# Designing a minibinder against a MoaD/ThiS family protein

A phenylalanine on one of the target's strands marks this binding site, with charged residues around it and a tail ending in two glycines close by. The target is a MoaD/ThiS family protein from Sphingomonadales, and the binder is a helical minibinder of 93 residues. All structures and binding effects described here are computed, not measured.

Target sequence: MTDGKEARLQIELCGRLADPCGRVVEIAVPDAGLSVTAMLAALEQTHPALRQPLARGRIRACINEVVAPRDAWVAPGDLVALFPPVSGG

Starting binder: SKAAQKRLKKDMEDLIKDIEALARATGGKASQEQLDAVKEKLSYLILALGEIFGVSKDDVDENLNMAKEAESLRNLKTAAVFLLDEIKDKMAQ

The predicted pose of the binder on its target:
């Protein structure tokens, strides 16, 4: 069921998260949006090089300049930035 | 110390307010000198964060590079908001 409405979401990757794929990546998302958790899963599938960096722990998502929990809703057009944790590598 | 942690939190909150005020004053288009001044303040707070909470040199350097590479007040505000959340999380532990 992928013939429904889909949109594109741009995601800024900060710090070392930018190493594999660059500072901005794009993924297909439902037009109605998705949770941060689902967004991260889609990002790993679309860009497999990010799987290890994203799996290493407590990636923080900022949506529209606000830190968001994993169950927060993300809509197409939101300003999304992902940050690696600061507590060691 | 807890006093140092509270001071760091306040200083980062104040930096965010300063960035917001600068964004309003410039319509979001700060001069390079204004951006560099914000970067310098943010970098100082990143170093303090590392010292106060014992963050690894690699993570401190990564965040210093993030601040250095920012190209807009929006980038700098987003980084500061992220770091404030990190500070609050570390203080809660």

Each candidate makes one edit to the baseline, the best design so far, and is compared with it.

1. What does leucine in place of Asp59 do? Computed binding goes down. In the baseline, this aspartate on binder helix 3 hydrogen bonds to the backbone of target Ser87. A leucine side chain cannot make that bond, which may explain the drop, though the candidate's position on the target is uncertain.

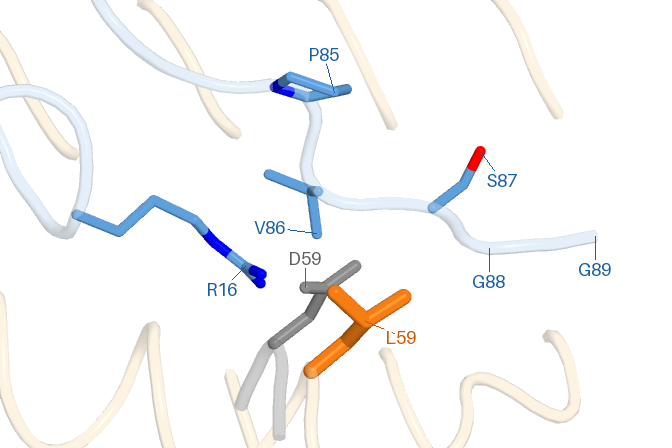
Leucine in place of Asp59 near target Arg16 and Ser87, with the old side chain gray, the new one orange and target residues blue. Throughout, dashed lines are the polar contacts of just the one model drawn; only those that persist from model to model count as bonds in the text.

2. How about phenylalanine in place of Asp59? This edit is also expected to hurt. No reliable arrangement of the complex emerges, but both hydrophobic replacements lose, suggesting that this spot prefers a polar group. Asp59 stays.

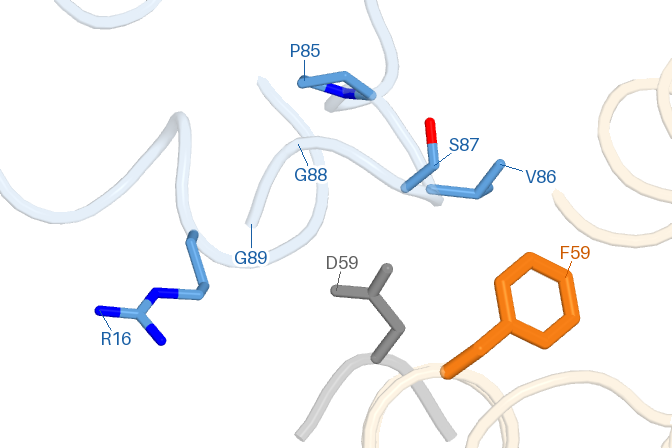
Phenylalanine in place of Asp59, with target Arg16 and Pro85 through Gly89.

3. What happens with phenylalanine in place of Lys90? Computed binding goes up sharply. The lysine, on helix 4, only grazes target Val86 and Ser87, whereas the ring rests against that valine, probably a better match for its nonpolar surface. Elsewhere, binder Asn63 gains a hydrogen bond to the same valine's backbone, while binder Val55 leaves it and Asp59 loses its bond to target Ser87. This candidate becomes the baseline.

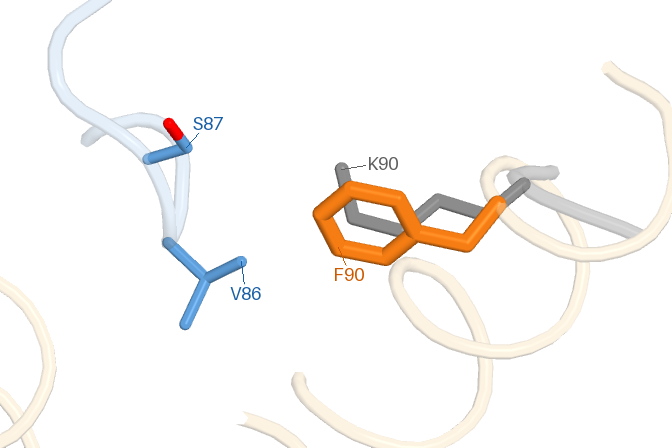
Phenylalanine in place of Lys90, beside target Val86 and Ser87.

4. How does glutamate in place of Lys77 fare? It is expected to hurt badly. The lysine on helix 4 forms a salt bridge with target Glu65. The candidate cannot be placed with confidence, but reversing the charge likely turns attraction into repulsion. Lys77 is kept.

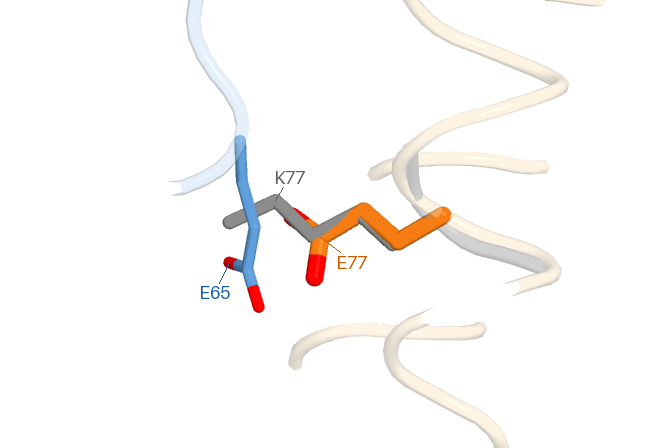
Glutamate in place of Lys77, laid onto the baseline's pose beside target Glu65.

5. What follows from valine in place of Thr78? Computed binding goes down steeply, so threonine stays. Both side chains reach from helix 4 to target Cys62 and Phe83, although binder Phe82 loses touch with target Val86. Valine has a methyl where threonine has a hydroxyl, but the contacts do not explain so large a drop.

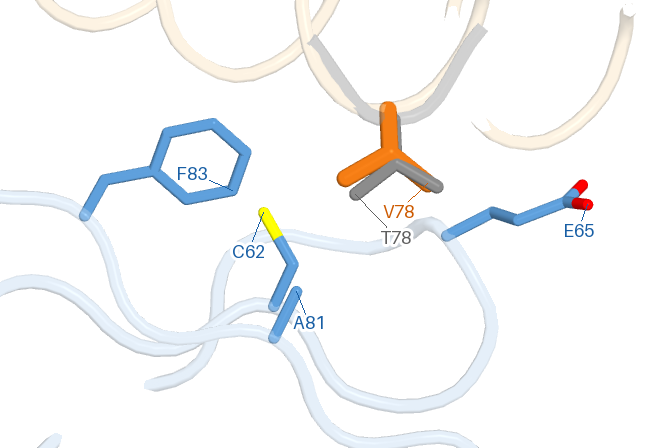
Valine in place of Thr78, with target Cys62, Glu65, Ala81 and Phe83.

6. Does isoleucine in place of Met66 change anything? It is expected to help, and it is carried forward. Methionine on helix 3 touches target Phe83. The branched isoleucine keeps that contact and adds target Cys14 and Gly15, suggesting a closer fit against their loop. Changes along the target's tail may also contribute: binder Phe53 and Gly54 gain backbone hydrogen bonds with target Gly89, and binder Val55 returns to target Val86, while binder Asp59 and Asn63 give up some tail contacts.

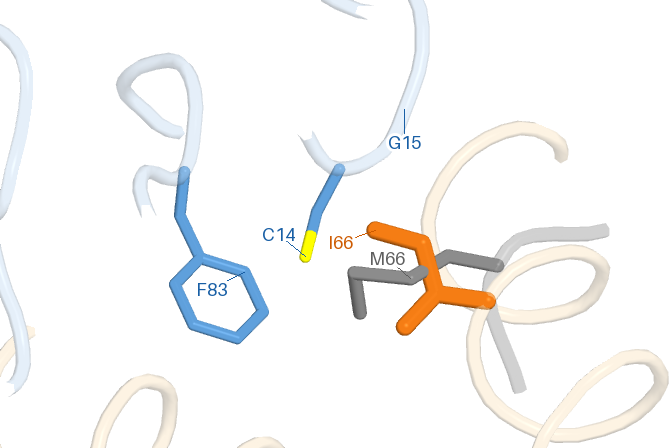
Isoleucine in place of Met66, with target Cys14, Gly15 and Phe83.

7. What is the effect of glutamate in place of Phe82? Computed binding goes far down, and the edit is dropped. The ring on helix 4 lies against target Arg60, Phe83 and Val86. Glutamate leaves no trustworthy model of the complex. Burying a charge in this largely nonpolar patch is probably costly, even with an arginine nearby.

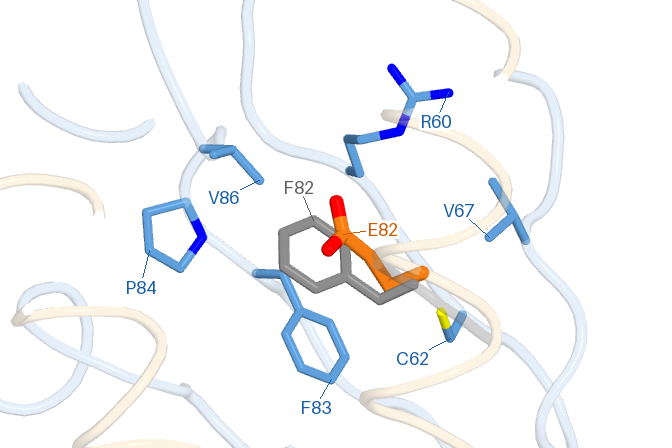
Glutamate in place of Phe82, among target residues including Arg60, Phe83 and Val86.

8. And valine in place of Glu86? This edit is expected to help greatly. The glutamate on helix 4 makes a salt bridge with target Arg60 and both touches target Val86 and hydrogen bonds to its backbone. Valine gives up the polar bonds and packs against both residues, and binder Asp85 now also leans on Arg60. With binder Asp85 and Asp89 already pairing with that arginine, nonpolar packing may be worth more than another acid. The baseline takes on this edit.

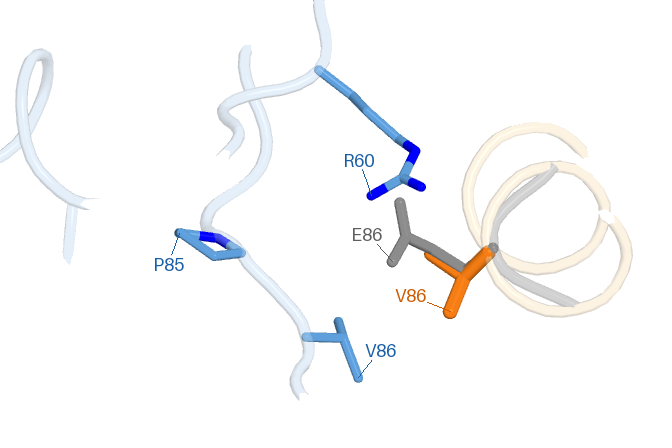
Valine in place of binder Glu86, with target Arg60, Pro85 and Val86.

9. Where does lysine in place of Thr78 lead? Computed binding goes down. Lysine keeps target Cys62, reaches target Glu65 and forms a salt bridge with target Glu12, but loses target Phe83. The new pairing apparently does not make up for threonine's fit, and Thr78 remains.

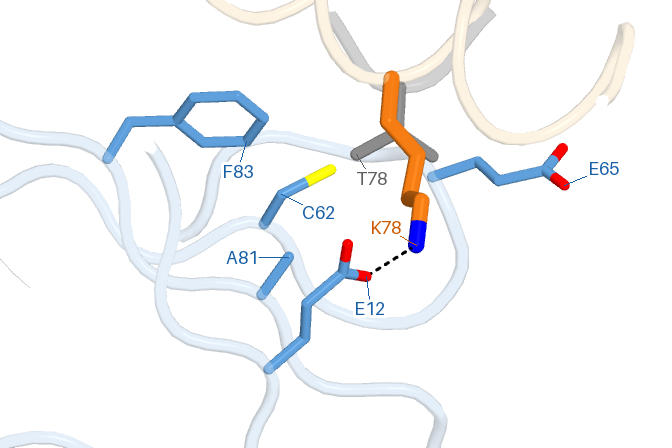
Lysine in place of Thr78, with target Glu12, Cys62, Glu65 and Phe83.

10. Does glutamate in place of Asp89 matter? Computed binding holds about level, so the baseline stands. Either acid on helix 4 forms salt bridges with target Arg58 and Arg60, suggesting that charge counts for more than length here.

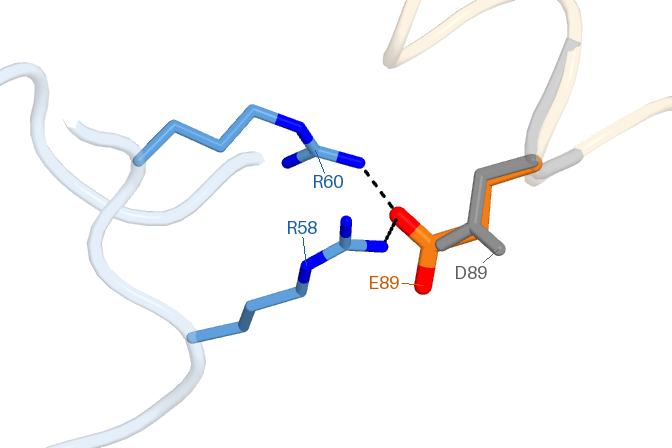
Glutamate in place of Asp89, beside target Arg58 and Arg60.

11. What comes of isoleucine in place of Phe82? It is expected neither to help nor to hurt. Isoleucine keeps target Arg60 and Phe83 and trades target Val86 for Cys62, while binder Val81 picks up target Val67. Phe82 stays, though hydrophobic bulk seems sufficient without a ring.

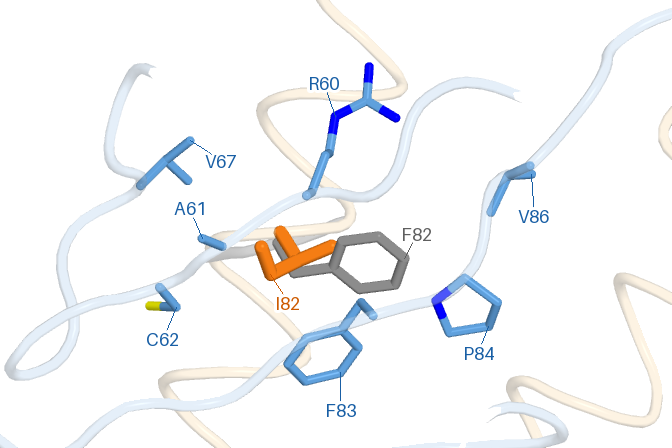
Isoleucine in place of Phe82, with target Arg60, Cys62, Val67, Phe83 and Val86.

12. How does aspartate in place of Glu62 compare? Computed binding barely moves, and glutamate is retained. The shorter acid on helix 3 loses target Pro84 but still touches target Gly15 and keeps the salt bridge and backbone hydrogen bond with target Arg16, which probably matter more.

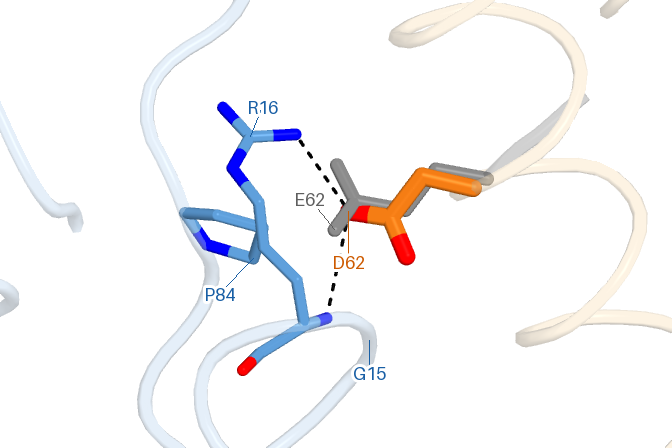
Aspartate in place of Glu62, with target Gly15, Arg16 and Pro84.

13. What does alanine in place of Ile66 do? It is expected to hurt. Isoleucine covers target Cys14, Gly15 and Phe83, while alanine, presumably too short, makes no lasting contact with the target. Ile66 stays.

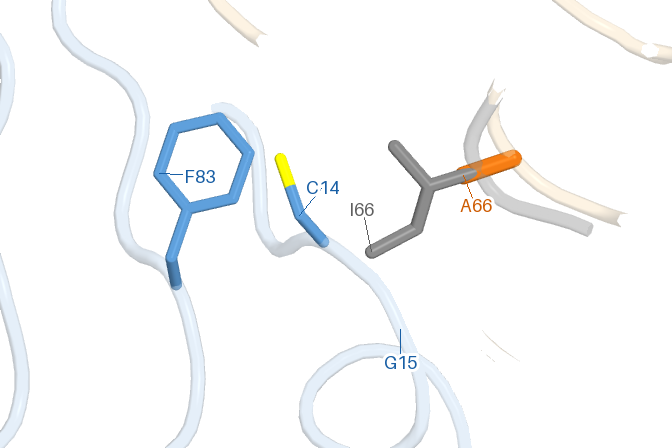
Alanine in place of Ile66, with target Cys14, Gly15 and Phe83.

14. What about leucine in place of Ala79? Computed binding is essentially unchanged. Alanine on helix 4 hardly reaches target Phe83, and leucine settles against it. The added contact brings no evident gain, so the edit is left out.

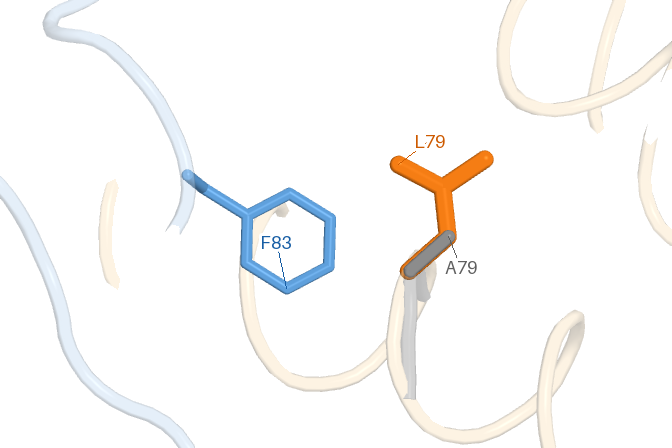
Leucine in place of Ala79, beside target Phe83.

15. Does asparagine in place of Gly54 make a difference? Little change in binding is expected, and glycine remains. This binder loop position hydrogen bonds to target Gly89 backbone to backbone, which either residue can do.

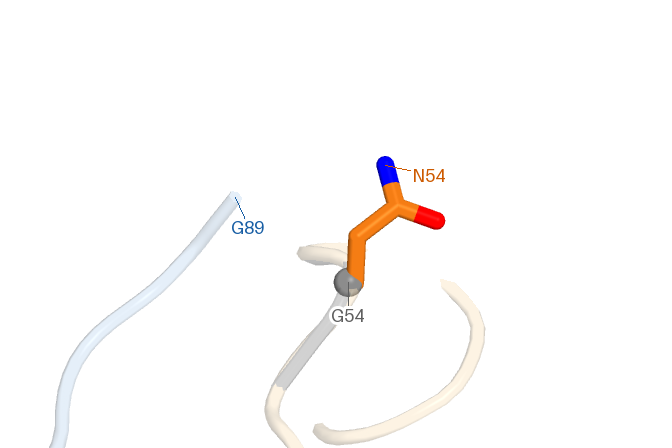
Asparagine in place of Gly54, beside target Gly89.

16. How does lysine in place of Arg74 fare? Computed binding stays about the same. Lysine on helix 4 still touches target Leu79 but loses target Glu65, a contact that seems dispensable from this position. The baseline keeps arginine.

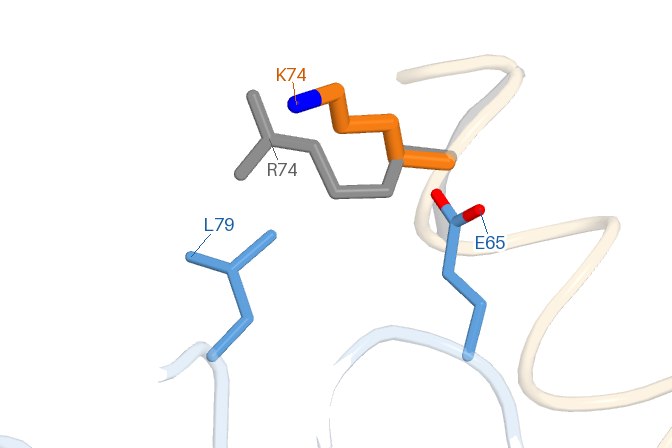
Lysine in place of Arg74, with target Glu65 and Leu79.

17. What happens with glutamate in place of Ile66? The edit is expected to be roughly neutral, and it is not adopted. Glutamate loses target Phe83 but still lies against target Cys14 and Gly15. A new hydrogen bond to that glycine's backbone and a salt bridge with target Arg23 plausibly offset the loss.

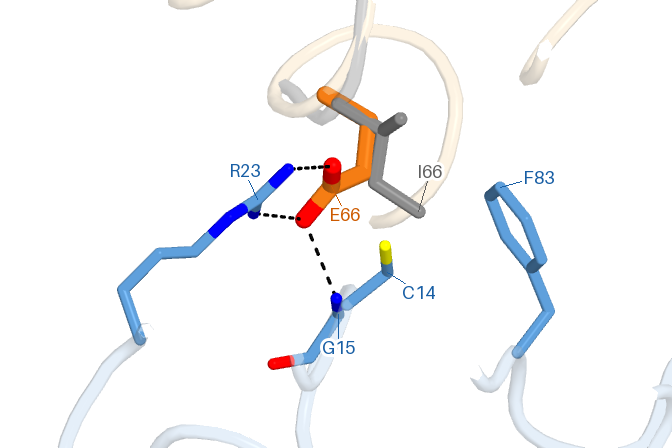
Glutamate in place of Ile66, with target Cys14, Gly15, Arg23 and Phe83.

The best design overall is candidate 8, which combines isoleucine in place of Met66, valine in place of Glu86 and phenylalanine in place of Lys90. Its computed binding is far above that of the start, and its interface is predicted with confidence.

Final binder: SKAAQKRLKKDMEDLIKDIEALARATGGKASQEQLDAVKEKLSYLILALGEIFGVSKDDVDENLNIAKEAESLRNLKTAAVFLLDVIKDFMAQ

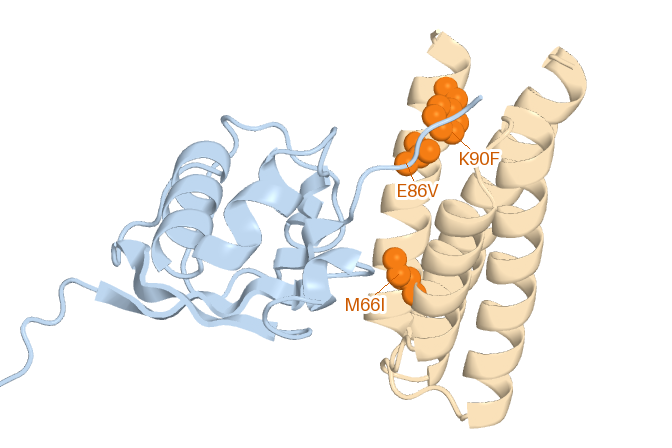
The whole final complex, with the target pale blue, the binder pale orange and the side chains that differ from the start as orange spheres.

Against this target, the predictions favor a nonpolar center on binder helix 4: phenylalanine or isoleucine at 82 against target Arg60 and Phe83, with valine at 86 and phenylalanine at 90 against the target's Val86. Threonine is preferred at binder position 78. Position 66 calls for a side chain that reaches target Cys14 and Gly15, as both isoleucine and glutamate do.

Around that center, the favored design matches the target's charges. Binder Lys77 pairs with target Glu65, binder Asp59 and an acid at 62 pair with target Arg16, and binder Asp85 and an acid at 89 pair with target Arg58 and Arg60. The binder backbone at 53 and 54 holds the target's last glycine. The predictions argue against large hydrophobic residues at binder position 59, glutamate at 77 or 82, valine or lysine at 78, and a side chain as small as alanine at 66.